Client: Which surface of the target does this nanobody cover?

Consultant: The target is a ParB/Sulfiredoxin domain-containing protein from Bacillaceae. The binder covers its N-terminal segment, nearby strands, and two helix ends with their adjoining loops. Every structure and binding effect discussed here is predicted, and none is measured.

Client: Here is the target sequence: MKPEGTEKFILLDQIIVTEEFLNSKPSVDKMQQAINHVERTGYLDEPITIKRNTKILTDGYTRYLAAQKMGIDLFPIIFENKV

And here is the starting nanobody: QVQLQESGGGLVQAGGSLRLSCAASGRTSKIIIEGWYRQAPGKEREFVATINIDGSTIYADSVKGRFTISRDNAKNTVYLQMNSLKPEDTAVYYCAAVELLPGDGNDVEYTIRDYWGQGTQVTVSS

A model of the two together, with the target as the first chain:
Amino acid sequence: MKPEGTEKFILLDQIIVTEEFLNSKPSVDKMQQAINHVERTGYLDEPITIKRNTKILTDGYTRYLAAQKMGIDLFPIIFENKV
Amino acid sequence: QVQLQESGGGLVQAGGSLRLSCAASGRTSKIIIEGWYRQAPGKEREFVATINIDGSTIYADSVKGRFTISRDNAKNTVYLQMNSLKPEDTAVYYCAAVELLPGDGNDVEYTIRDYWGQGTQVTVSS
């Protein structure tokens, strides 16, 4: 099962997280919403966004953290620079 | 070819227990059995439980504390232990798995192919 729009899947340990995200304070409410969706459906509500060549996370940090907390290792992704 | 075979369903009285099994056979080297879904008559298929690659588990709220998912990697088999069964648990239970397929030209990106079992009926009488 996968969220709509998913292009590929990538393992957790291949995702690069920037210092900006690591130092951020993600919303508790957004984290809980993502956790609730996984508990209801078995999968993330939306894919995370990755740069293709570097595997750097550019969007979806809250989903990344929620999925990681729930033990998800196989992440649904979309690529930011699809050209 | 990969085949998923569910077993262990049946008729049971409320309060009883059943153990479902899902075994993968065929070419299984990149197959991950994800878990269990169920579909009652006239309803959409709904999530029951999943077991992640690291062995952590996720349960639907309606089954938490009553159902336990587990995996035997040596047998390519995932189990669902169902305790304290209720008439509301009556459904066809489906095993779900994914095959990891290499993406275009690299070994860190995957596409996935979904596999479903044929389903096993669980009927809980009052």

Numbering runs sequentially along each chain, without an antibody scheme. In the binder's CDR2, I53 rests against target D73. What does I53V do?

Consultant: It is predicted to diminish binding, so the start remains the current lead. The variant has no reliable pose; valine may be too short to preserve that contact.

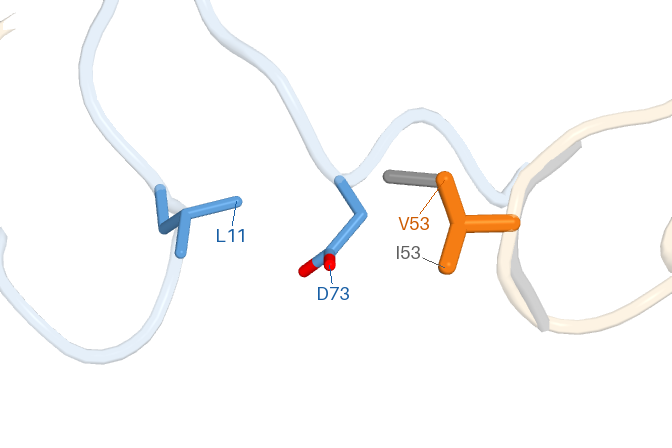
Binder mutation I53V, with the old side chain gray, the new one orange, and target L11 and D73 blue. Dashes in these pictures mark polar contacts in a single prediction; the discussion ignores those that don't recur across predictions.

Client: T111 in CDR3 only grazes target K8. What about T111Q?

Consultant: Predicted binding is about unchanged, and the mutation is not kept. Glutamine does lie against K8, but contact with a flexible lysine may be worth little.

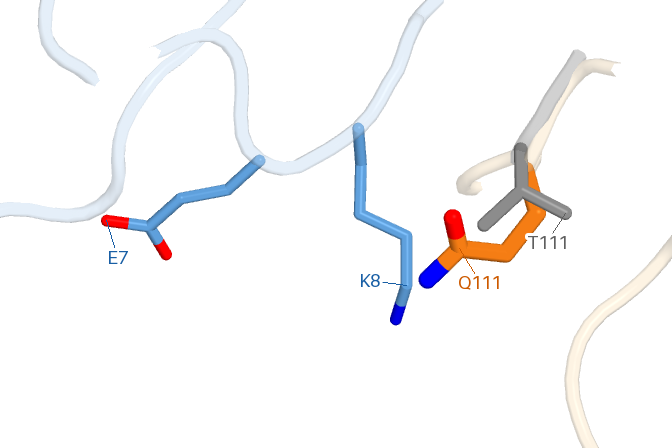
T111Q beside target E7 and K8.

Client: N52 in CDR2 touches target G71 and hydrogen-bonds to the backbone of M70 and G71. How does N52Y fare?

Consultant: It is less likely to bind, by the model. No convincing complex emerges, perhaps because a bulky ring cannot reproduce the small amide's hydrogen bonds.

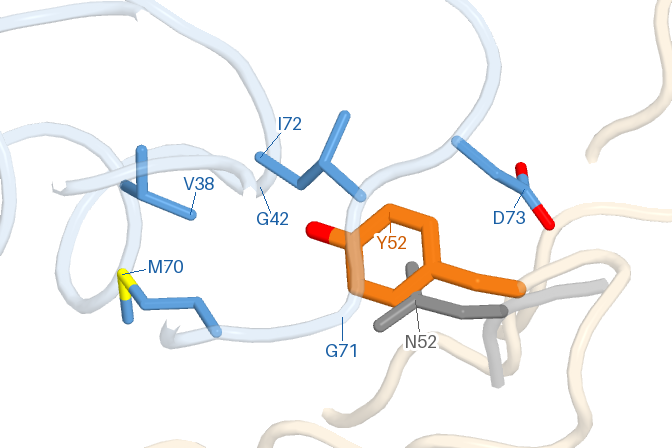
N52Y near target M70, G71, I72 and D73.

Client: And N52F, replacing the same backbone-binding asparagine?

Consultant: That is a predicted loss too, with an uncertain pose. Phenylalanine's side chain cannot form those bonds, and both results suggest this site suits a compact polar residue.

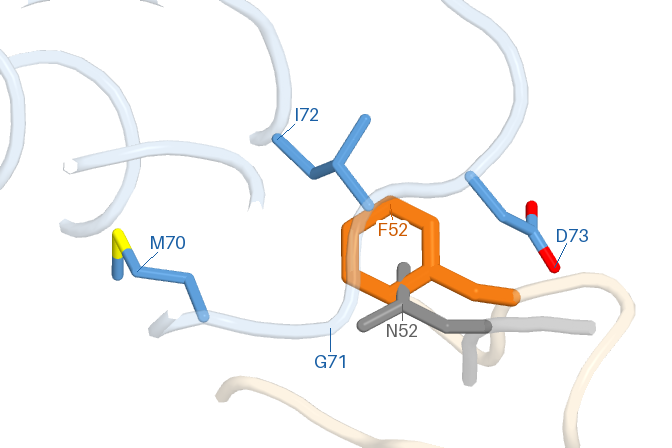
N52F alongside target residues M70 through D73.

Client: I112 in CDR3 leans on target F9. What happens with I112M?

Consultant: The variant is predicted to bind more weakly. Its placement is unclear, so any explanation is tentative, but a long, flexible chain may fit less well than a branched one.

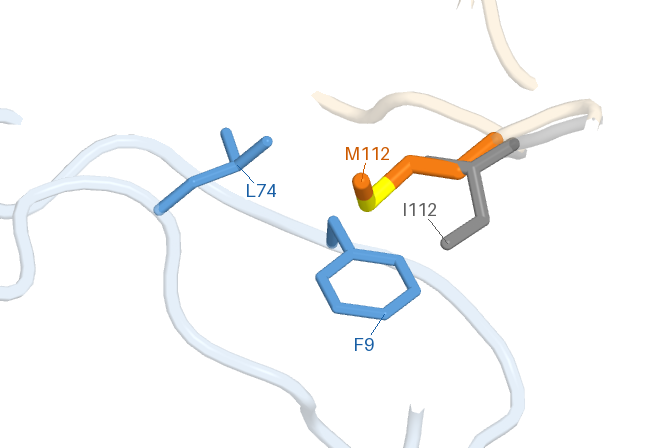
I112M with target F9 and L74.

Client: S56 in CDR2 brushes target M70 and G71. What does S56L bring?

Consultant: It is predicted to be harmful, leaving the start as the current lead. The model cannot settle on a pose; leucine may crowd the target loop.

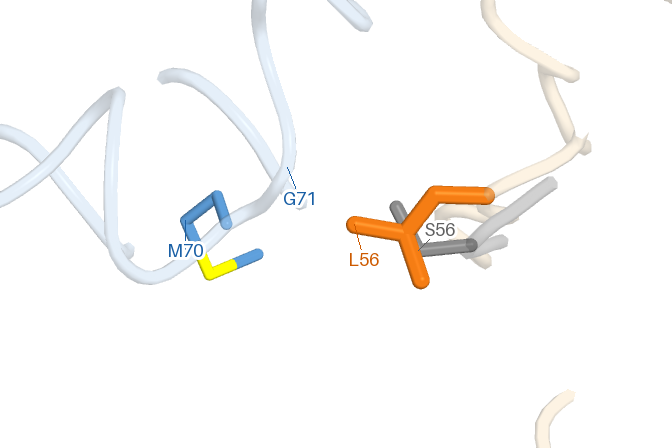
S56L next to target M70 and G71.

Client: D54 in CDR2 sits close to target D73, another negative charge. What about D54S?

Consultant: That is a predicted gain, and it becomes the current lead. Serine hydrogen-bonds to D73 through both backbone and side chain. Binder I53 adds a backbone bond to D73, while binder S56 settles against target G71. Removing the repulsion probably lets the loop sit closer.

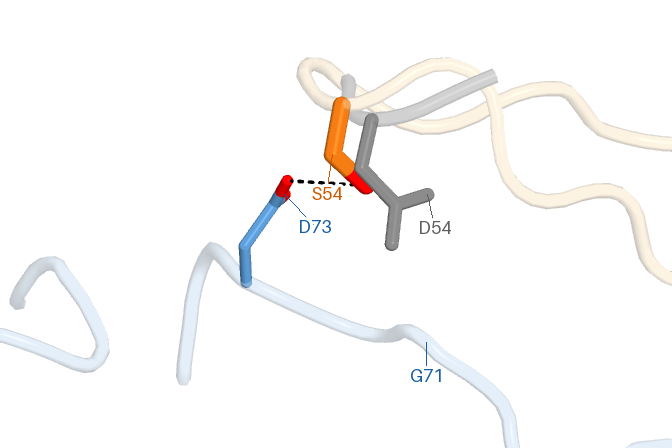
D54S beside target G71 and D73.

Client: With S54 in place, how does I112T affect the isoleucine's contact with target F9?

Consultant: It is predicted to be harmless, though it is not carried forward. Threonine still meets F9. Like isoleucine, it branches at the beta carbon, so shape may matter more than hydrophobicity.

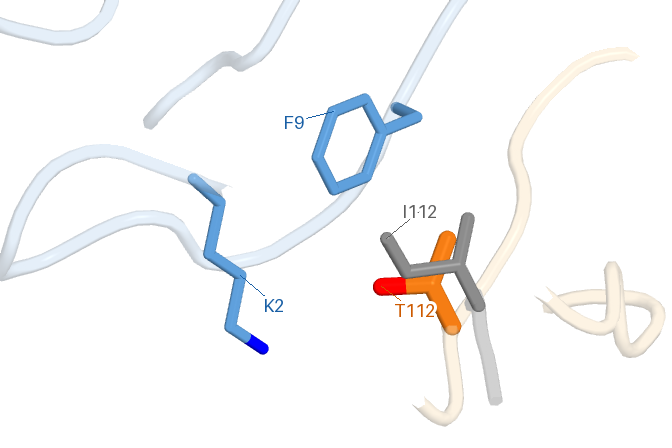
I112T near target K2 and F9.

Client: V108 in CDR3 lies against target Q14. And V108T?

Consultant: The model finds little difference, so valine stays. Threonine has nearly the same shape and keeps the contact, apparently with no penalty for its hydroxyl.

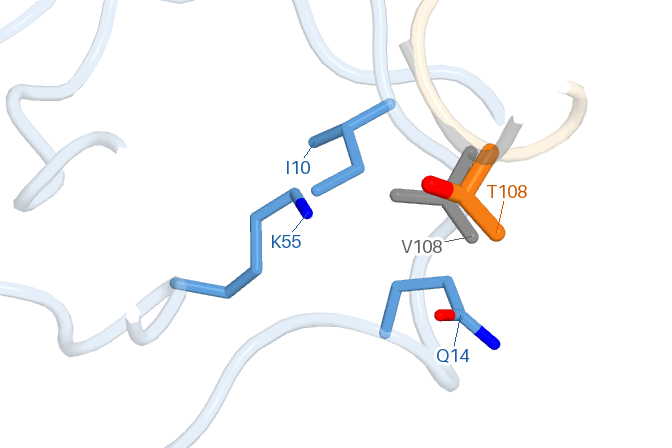
V108T among target I10, Q14 and K55.

Client: Y110 in CDR3 pairs its backbone with that of target F9 and touches L11. What does Y110M do?

Consultant: Weaker binding is predicted. Both the backbone hydrogen bond and the L11 contact persist, so the contacts do not explain the loss.

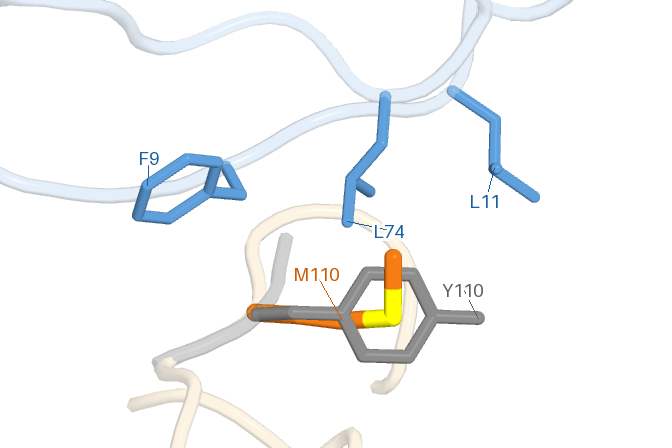
Y110M with target F9, L11 and L74.

Client: E109 in CDR3 contacts target K55 and F79, forming a salt bridge with the lysine. How does E109Y fare?

Consultant: It is predicted to bind more tightly and joins D54S in the current lead. The salt bridge goes, but tyrosine nestles among target K8, I10, I50, R52, I77 and F79 and hydrogen-bonds to the R52 backbone. Filling this largely hydrophobic site probably outweighs the lost charge pair.

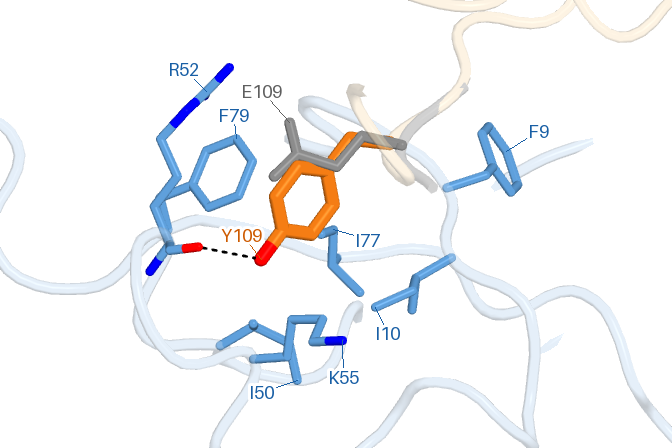
E109Y amid target I10, I50, R52, K55, I77 and F79.

Client: What if Y109A replaces that ring, which spans target I10, I50 and their neighbours?

Consultant: The result is a predicted loss. Alanine reaches only target K8, presumably leaving the hydrophobic site unfilled.

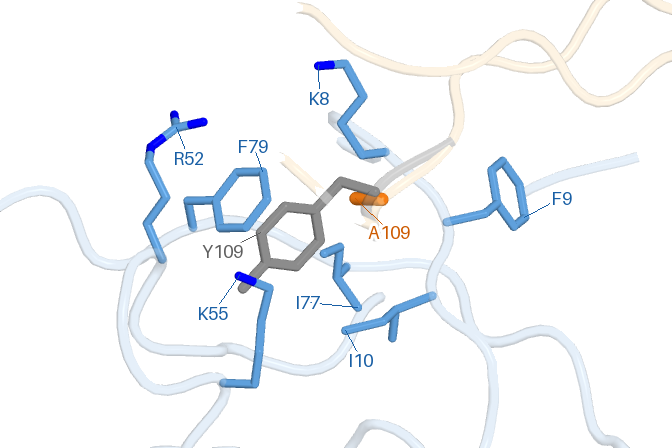
Y109A with target K8, I10, R52, I77 and F79.

Client: A96, at the base of CDR3, scarcely reaches target M1. What about A96V?

Consultant: It is predicted to boost binding, so the current lead now carries D54S, E109Y and A96V. Valine makes no stable target contact itself, but binder D114 gains a hydrogen bond to the M1 backbone. The effect may be indirect, through the way CDR3 is supported.

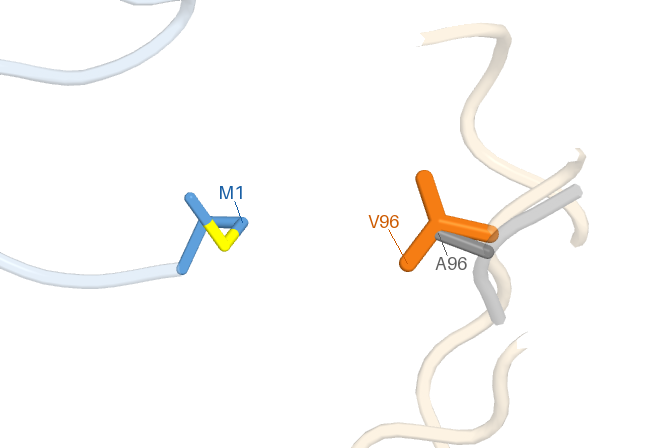
A96V and target M1.

Client: Binder Y109 still occupies its site and bonds to target R52. What does reverting it with Y109E do?

Consultant: It brings a large predicted loss. Glutamate recovers the salt bridge to target K55 and touches F79, but the ring's other contacts vanish, and binder V108 loses contact with K55. The charge pair seems a poor substitute for broad packing.

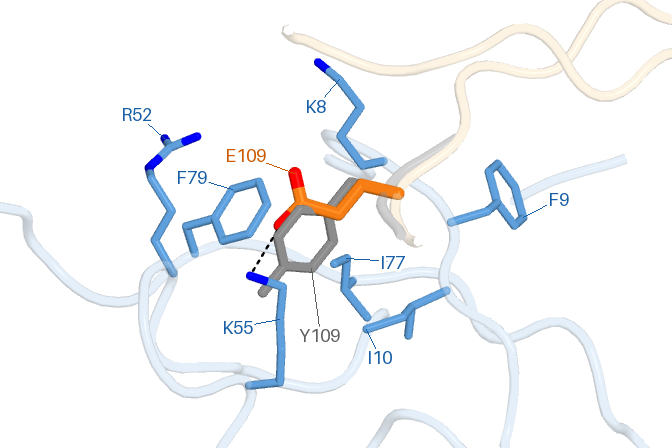
Y109E near target I10, R52, K55 and F79.

Client: And Y109V, at the same site between target I10, I50, I77 and F79?

Consultant: That variant is far less likely to bind, by the model. Valine touches target K8, K55, I77 and F79 but misses I10, I50 and R52, and binder D114 loses its bond to target M1. Hydrophobicity without reach appears insufficient.

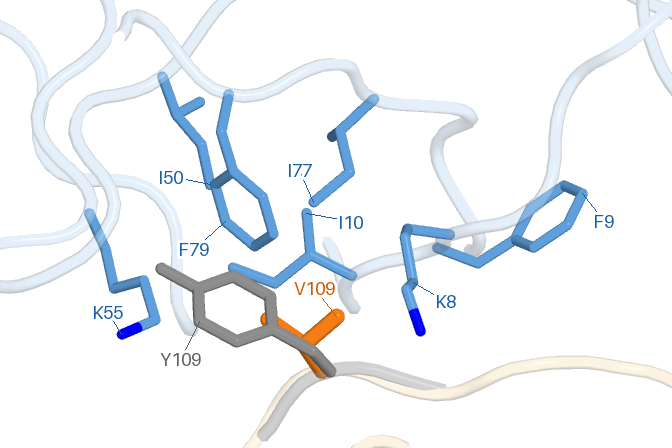
Y109V among target K8, I10, I50, K55, I77 and F79.

Client: Binder I53 now meets target D73 through both packing and a backbone hydrogen bond. What happens with I53P?

Consultant: It is predicted to be harmful. Proline hardly contacts D73, and its lack of a backbone NH to donate that bond is a likely cause.

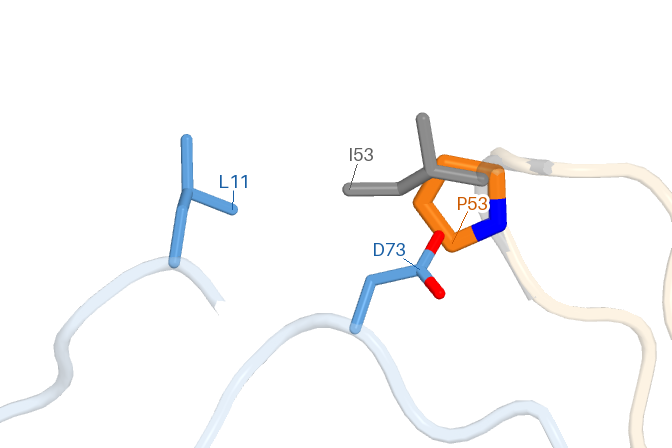
I53P beside target L11 and D73.

Client: Back at binder I112, against target F9, how does I112V do?

Consultant: It is predicted to be neutral, and the current lead stands. Valine keeps the F9 contact, consistent with a preference for beta branching. Binder D107 gains a salt bridge to target R52, without evident net benefit.

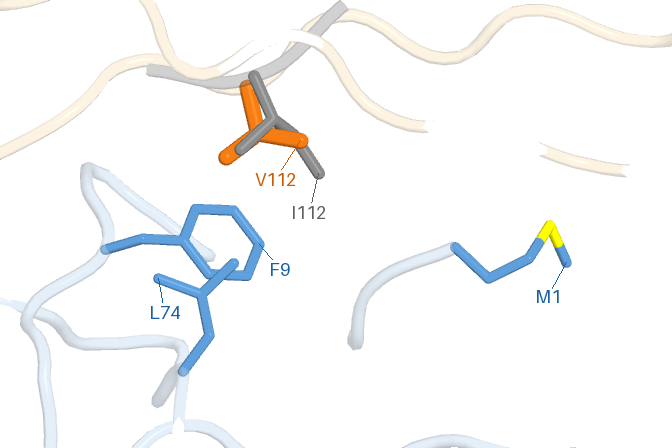
I112V with target M1, F9 and L74.

Client: What about Y110L, where tyrosine touches target L11 and pairs with the F9 backbone?

Consultant: Predicted binding holds about level, so tyrosine stays. Leucine retains the backbone bond and rests against F9 instead of L11. The ring seems dispensable, though why leucine is tolerated here and methionine is not in an earlier lead remains unclear.

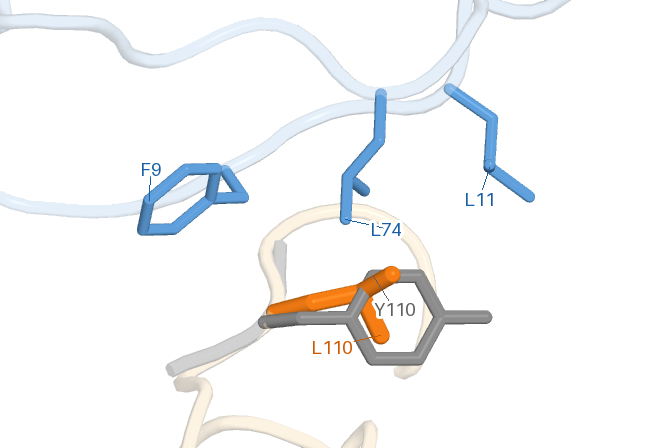
Y110L near target F9, L11 and L74.

Client: And Y109N, replacing the ring that lies among target isoleucines and bonds to R52?

Consultant: It is predicted to diminish binding. Asparagine keeps only target K8 and F79, although binder Y110 gains contact with target F9. It is probably too short and polar to fill the site.

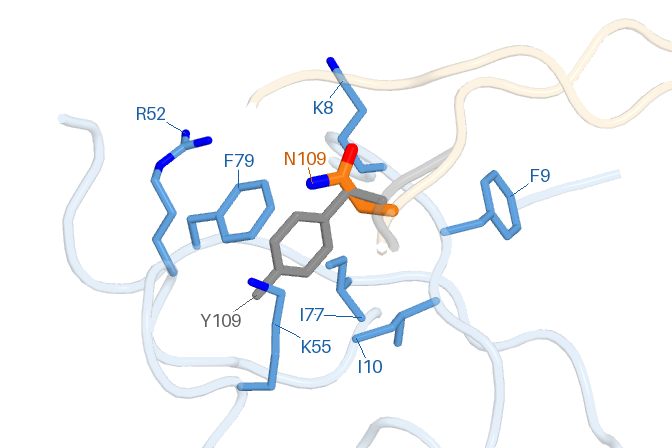
Y109N with target K8, F9, R52 and F79.

Client: Which design ranks best overall?

Consultant: The one combining D54S, A96V and E109Y. It is predicted to bind far more tightly than the start, and its interface is modelled with confidence.

Its sequence is: QVQLQESGGGLVQAGGSLRLSCAASGRTSKIIIEGWYRQAPGKEREFVATINISGSTIYADSVKGRFTISRDNAKNTVYLQMNSLKPEDTAVYYCVAVELLPGDGNDVYYTIRDYWGQGTQVTVSS

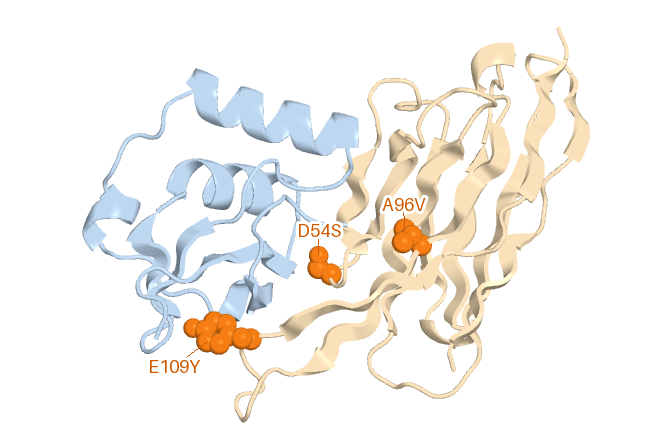
The whole final complex, with the target pale blue, the binder pale orange, and side chains that differ from the start as orange spheres.

Client: So what does this target want from a binder?

Consultant: Above all, the predictions favor tyrosine at binder position 109, covering target I10, I50, I77 and F79 while bonding to the R52 backbone. Nearby, they favor tyrosine or leucine at 110, whose backbone pairs with target F9, and a beta-branched residue at 112. Valine is preferred to alanine at 96, while 108 and 111 tolerate the substitutions tried.

In CDR2, they favor a close fit to the target loop around G71 and D73: asparagine at 52, isoleucine at 53, and small, uncharged serines at 54 and 56. Binder Y37, F47, I58, K64 and W116 also contact the target in the model, but no variant tests them.

The predictions argue against a negative charge facing target D73, aromatic rings at binder 52, valine or proline at 53, leucine at 56, methionine at 110 or 112, and smaller side chains in place of the tyrosine at 109.